Minibinder variants against an HTH asnC-type domain-containing protein

The target was an HTH asnC-type domain-containing protein.

Target sequence: MKETQILDDLDINLIAILRKDGRAPVAKLSQILGVSRGTVQNRLDRLLSSGAILGFTIRAHHEVEQNLIKAVMMIEVAGKSTSQVIQKLRGLPELTHLHTTNGAWDLVANIQTTTLTEFDRVLRMVRMTPGVINSETSILLSSI

Starting binder sequence: SRIIRAGGEPWEVGPLRRVQLDPNDPDDIHYRSVLRLVASGERLYVWAPSPEAFEQFLREFSQ

Here is the predicted structure of the unmutated complex.
């Protein structure tokens, strides 16, 4: 953030409401938060100008978002190979997110490709990564 | 058991199961299969809106 400011409870609550409803009008925010409309507007203006709120966006149905193939991959890694596998997998731009986890699986990856040919290539590249024991992938229908 | 090949690798195609995720929505019907790589047992779960869409997926994946 451009200025060093600590977010107070009002700032935090305002952000939380806007995460759920980014089009919430000032009147609704004022009512929910129990403060004047002027207070809401001043806080919102400060949060935007300071960079505490970076912006607003939409979520769209998958049919609007292009023909992307989206999947979640669970990955089992040999005992001491986790950091080496992570380093290698971070080199794959089709893995949009990579997470560590506990339990029967060691890593979780989000995959995004434009074709099934590229999708198969990504499966193969993960499979061939030294230290990867096994993987299990689910192609996502859509986000609900 | 049905076998398809993707990039030269054989995959076993599991049965296509009809799944209703929301029991209160009669139109919430999906189809799921599990493909299993013969060499290692690696699984690929495929969800499709219809049996026809699943068959199209198999054709495209196996190219």
């Amino acid at each position: 953030m451009k200025e060093t400011q600590i977010l107070d409870d009002l700032d935090i609550n305002l952000i939380a409401i806007l995460r759920k409803d980014g089009r919430a009008p000032v009147a609704k925010l004022s009512q929910i938060l129990g403060v004047s409309r002027g207070t809401v507007q001043n806080r919102l203006d400060r949060l935007l100008s300071s960079g505490a709120i970076l912006g607003f966006t939409i979520r769209a149905h998958h049919e609007v978002e292009q023909n992307l193939i989206k999947a979640v991959m669970m990955i089992e890694v040999a005992g001491k190979s986790t950091s080496q596998v992570i380093q290698k997998l971070r080199g794959l731009p089709e893995l949009t997110h990579l997470h560590t986890t506990n339990g029967a699986w060691d890593l979780v990856a989000n995959i995004q490709t434009t074709t099934l040919t590229e999708f198969d290539r990504v499966l193969r590249m993960v499979r061939m990564t030294p230290g990867v024991i096994n993987s299990e992938t689910s192609i996502l229908l859509s986000s609900i | 058991s049905r076998i398809i090949r993707a990039g030269g690798e054989p995959w076993e195609v599991g049965p296509l199961r009809r799944v209703q995720l929301d029991p209160n929505d009669p139109d919430d019907i999906h189809y799921r299969s599990v493909l299993r790589l013969v060499a290692s047992g690696e699984r690929l779960y495929v969800w499709a809106p219809s049996p026809e869409a699943f068959e199209q997926f198999l054709r495209e994946f196996s190219q």

All structures and outcomes described here are a structural model's predictions and have not been verified by experiment.

The first variant, W11->H, replaced a tryptophan on a binder strand that rested against L123, in a target helix. It ranked far worse than the starting design. The model could not place it reliably on the target. Histidine is smaller and more polar, and probably covered the leucine poorly.

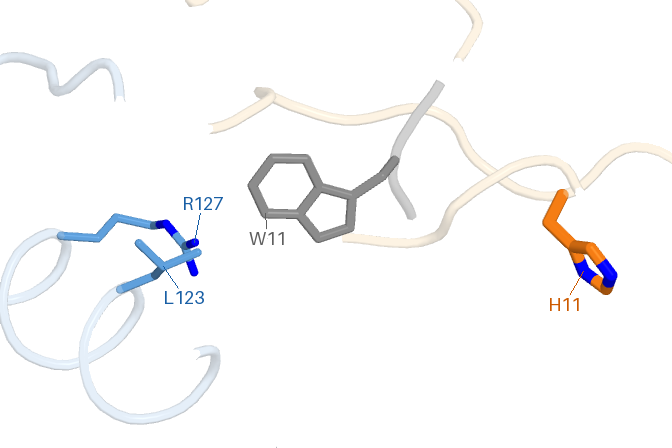
W11->H laid onto the starting design's pose, with the old side chain in gray, the new one in orange and target L123 and R127 in blue. These views use one predicted model apiece and draw its polar contacts as dashes; only those that persist from model to model count as bonds in the text.

R43->H changed the binder strand that paired with a target strand. The arginine lay against target E136, and its backbone hydrogen-bonded to that of target T137. The variant ranked worse than the start, and its position on the target was uncertain. A short, mostly neutral ring may suit the neighboring glutamate less than a long, positive side chain.

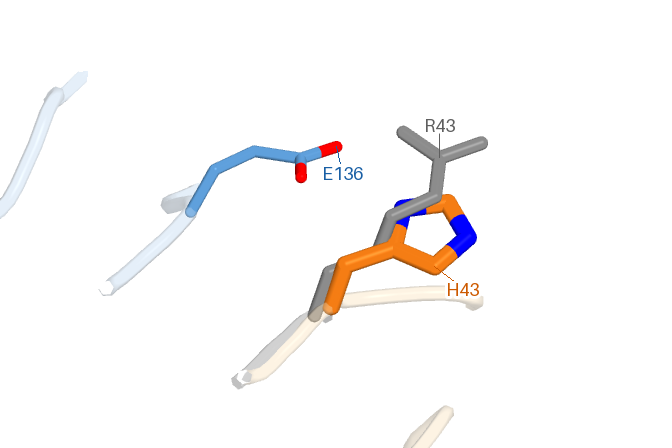
R43->H beside target E136.

In the binder's helix, E60->Y replaced a glutamate that only grazed target L116. This ranked far worse than the starting design, with no dependable placement. So faint a contact does not explain the drop, though the lost charge or added bulk may have mattered to the binder's own structure.

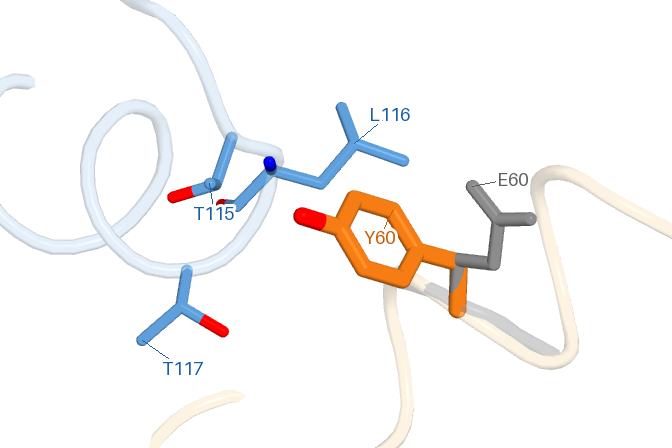
E60->Y overlaid on the starting pose, near target T115, L116 and T117.

R43->K put lysine in place of the arginine that met target E136 and paired with target T137. The ranking was essentially unchanged, and the edit was not kept. Lysine preserved both contacts, which suggests that a flexible, positive side chain was sufficient. Nearby contacts shifted: binder V46 reached target I139 and L141, binder W47 traded its contact with L141 for a backbone hydrogen bond to I139, and binder E42 no longer lay against target S135.

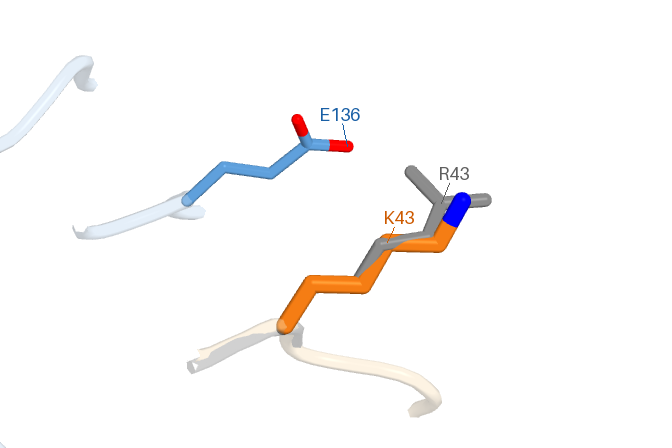
R43->K next to target E136.

R43->P replaced the same arginine, alongside target E136 and T137, with proline. The result ranked worse than the start and gave no reliable complex. Proline lacks both the charge and the backbone NH used in strand pairing, and either loss could have contributed.

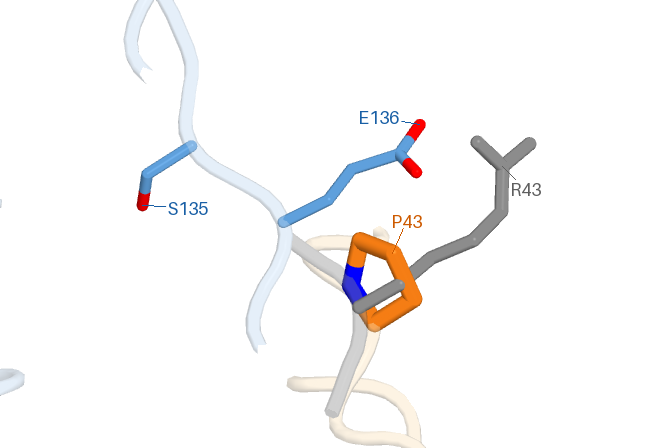
R43->P with target S135 and E136.

F61->H altered a phenylalanine in the binder's helix that leaned on target D120 and L123. Compared with the starting design, it ranked far worse. The model found no convincing arrangement for the pair, perhaps because a polar ring was a poor substitute beside the target's leucine.

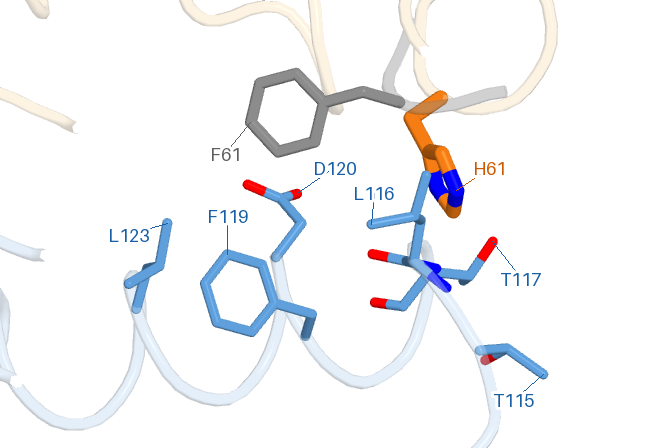
F61->H laid onto the starting pose, with target residues including L116, F119, D120 and L123.

L37->H exchanged a leucine on a binder strand that touched target R127. The variant ranked better and became the best design so far. Histidine kept that contact. Elsewhere, binder E9 gained a salt bridge to R127 and binder R43 gained a backbone hydrogen bond to target S135, while binder Y45 lost its hydrogen bond to target E136. A compact polar ring may fit these charged surroundings better than leucine, although the benefit could also have come through the neighboring changes.

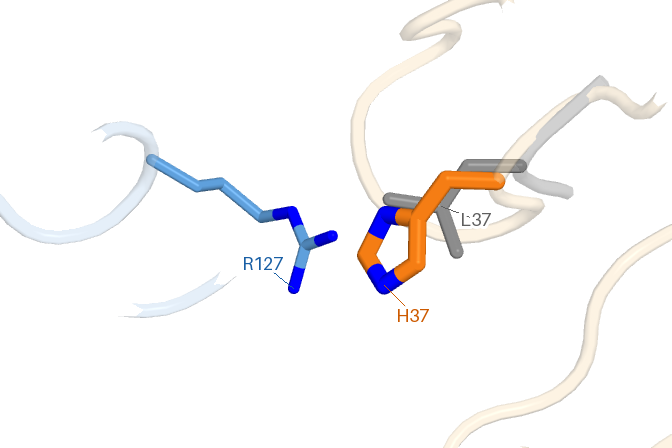
L37->H against target R127.

With H37 carried forward, L44->F enlarged a residue of the binder's pairing strand that nestled among target F119, T137 and I139. It ranked far worse than the best design so far and could not be positioned with confidence. The space between the target's helix and strand probably accommodated leucine but not a larger, rigid ring.

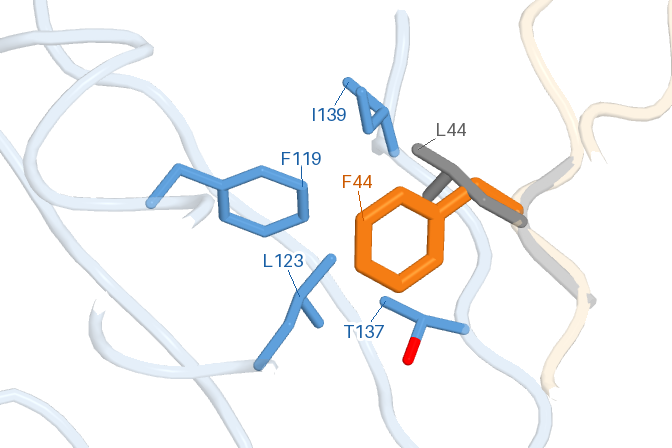
L44->F overlaid on the earlier design's pose, among target F119, L123, T137 and I139.

H37->W replaced the newly adopted histidine beside target R127. The ranking was far worse, and the model did not settle on a complex. Since both leucine and histidine had fitted here, the bulk of tryptophan was the likely difficulty.

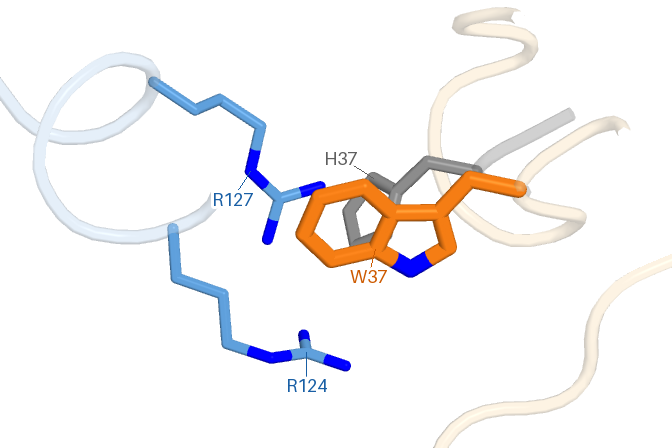
H37->W near target R124 and R127.

W11->L swapped the tryptophan over target L123 for an aliphatic side chain. This variant ranked far worse than the best design so far, leaving no trustworthy contacts to inspect. Taken with the histidine result, it suggests that hydrophobicity alone was insufficient and that the position needed tryptophan's broad surface.

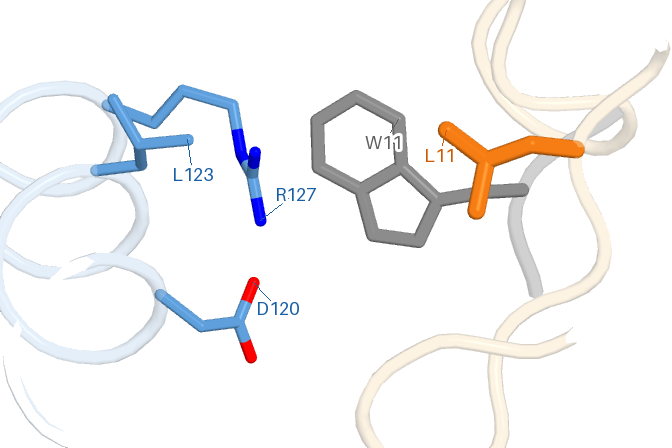
W11->L with target D120, L123 and R127.

On the binder's pairing strand, Y45->V replaced a tyrosine that lay across target E136, T137 and S138 and made backbone hydrogen bonds with target T137 and I139. It ranked better and was kept along with H37. Valine retained the backbone bonds and still touched E136 and S138, giving up only the packing against T137. Its beta-branched side chain favors an extended backbone, so it may have steadied the strand.

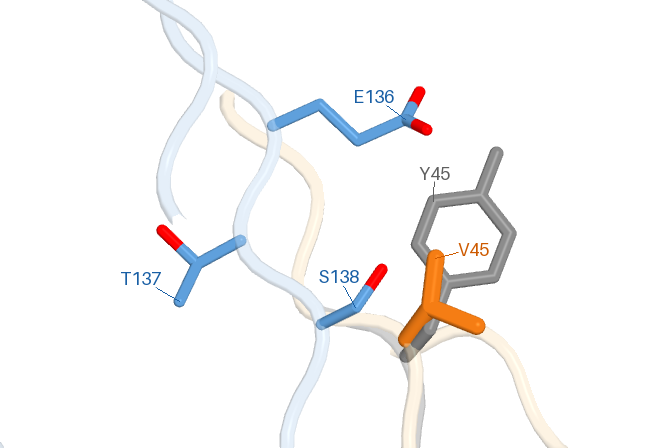
Y45->V across from target E136, T137 and S138.

W47->Y lay two residues farther along. In the best design so far, this tryptophan rested on target L140 and formed backbone hydrogen bonds with target I139 and L141. The variant ranked better, so Y47 joined H37 and V45. Tyrosine made the same contacts, which leaves the gain unexplained, though a smaller aromatic ring may have been easier to accommodate.

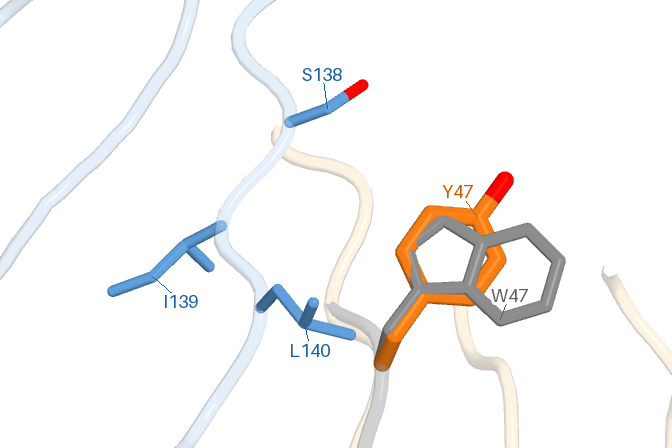
W47->Y alongside target S138, I139 and L140.

A6->P changed an alanine in the binder's first strand that was just within reach of target D120. It ranked about level with the best design so far and was not carried forward. Proline brushed target D120 and R124 only lightly, consistent with a peripheral position that contributed little.

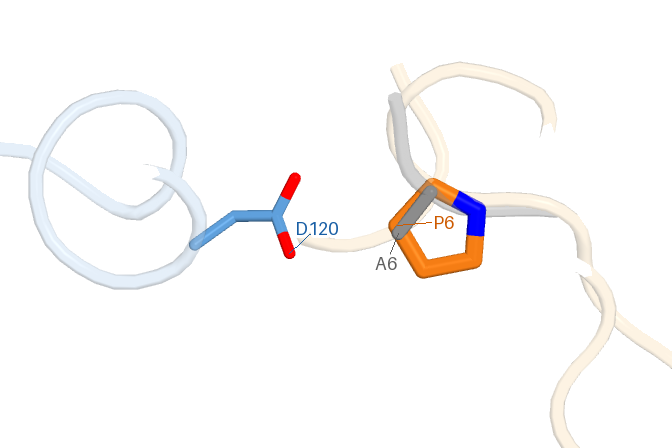
A6->P near target D120.

Toward the end of the binder's pairing strand, A48->Y replaced an alanine in marginal contact with target L141. The variant ranked far worse, and its placement was unreliable. The original contact offers little explanation, but tyrosine may have crowded the target's loop or the binder itself.

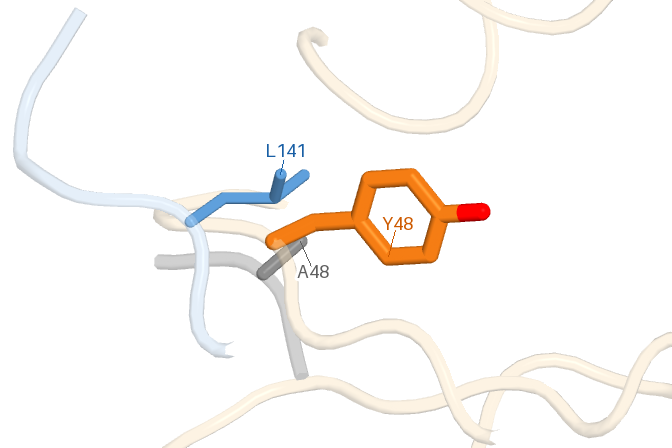
A48->Y laid onto the earlier design's pose, beside target L141.

F61->I edited the binder's helical phenylalanine, which by then lay mainly against target D120. This ranked worse than the best design so far. Isoleucine only skimmed target L116, binder E60 gained contact with that leucine, and binder W11 lost its contact with target L123. Isoleucine's shorter, branched shape probably filled the space less well. The drop was smaller than for histidine, hinting that nonpolar character helped, although the two edits were made on different designs.

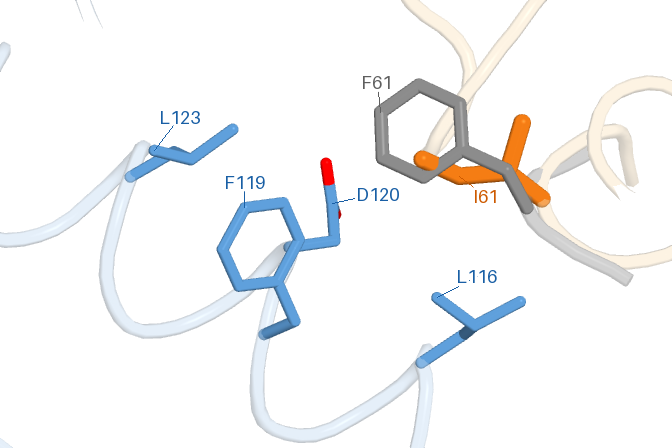
F61->I with target L116, F119, D120 and L123.

A6->I put a larger hydrophobic residue in place of the alanine at the fringe of target D120. It made no appreciable difference to the ranking, and alanine stayed. Isoleucine made fuller contact with D120, and binder F61 gained contacts with target L116 and F119. As with proline, the position appeared tolerant, and additional contact did not by itself improve the design.

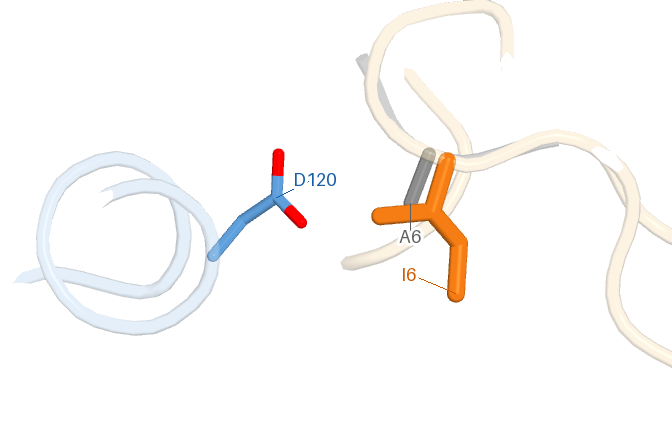
A6->I beside target D120.

The best design overall carried L37->H + Y45->V + W47->Y. It ranked far better than the start, and its interface was predicted with confidence.

Final binder sequence: SRIIRAGGEPWEVGPLRRVQLDPNDPDDIHYRSVLRHVASGERLVVYAPSPEAFEQFLREFSQ

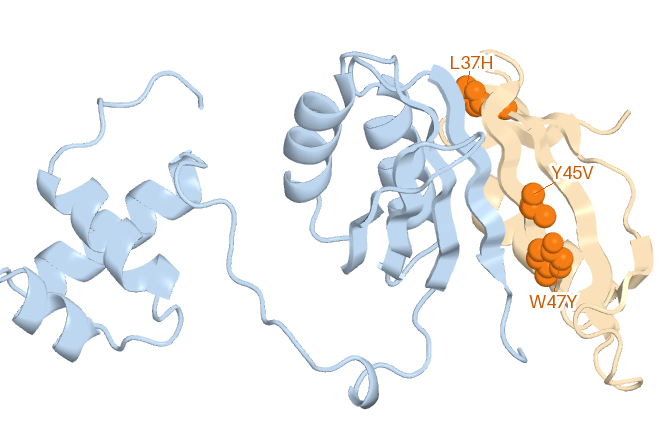
The whole final complex, with the target in pale blue, the binder in pale orange and the side chains changed by L37->H + Y45->V + W47->Y as orange spheres.

Taken together, the predictions favored a binder that paired its residues 43 to 47, backbone to backbone, with target S135 to L141. Along that strand they preferred a long, positive arginine or lysine at 43 beside target E136, leucine at 44 against target F119 and T137, valine over tyrosine at 45, and tyrosine over tryptophan at 47 against target L140. Binder V46, P49 and F57 added nonpolar contacts around target L116, I139 and L141, but were never varied.

Against the target's helix, the predictions favored large aromatic side chains, with binder W11 on target L123 and binder F61 by target D120. Around target R127 they favored a compact histidine at binder position 37, accompanied by salt bridges from binder E9 and E42. Binder position 6 accepted both substitutions without benefit. The binder edits to avoid, by these predictions, were smaller side chains at 11 or 61, histidine or proline at 43, bulkier aromatic rings at 37, 44 or 48, and tyrosine at 60.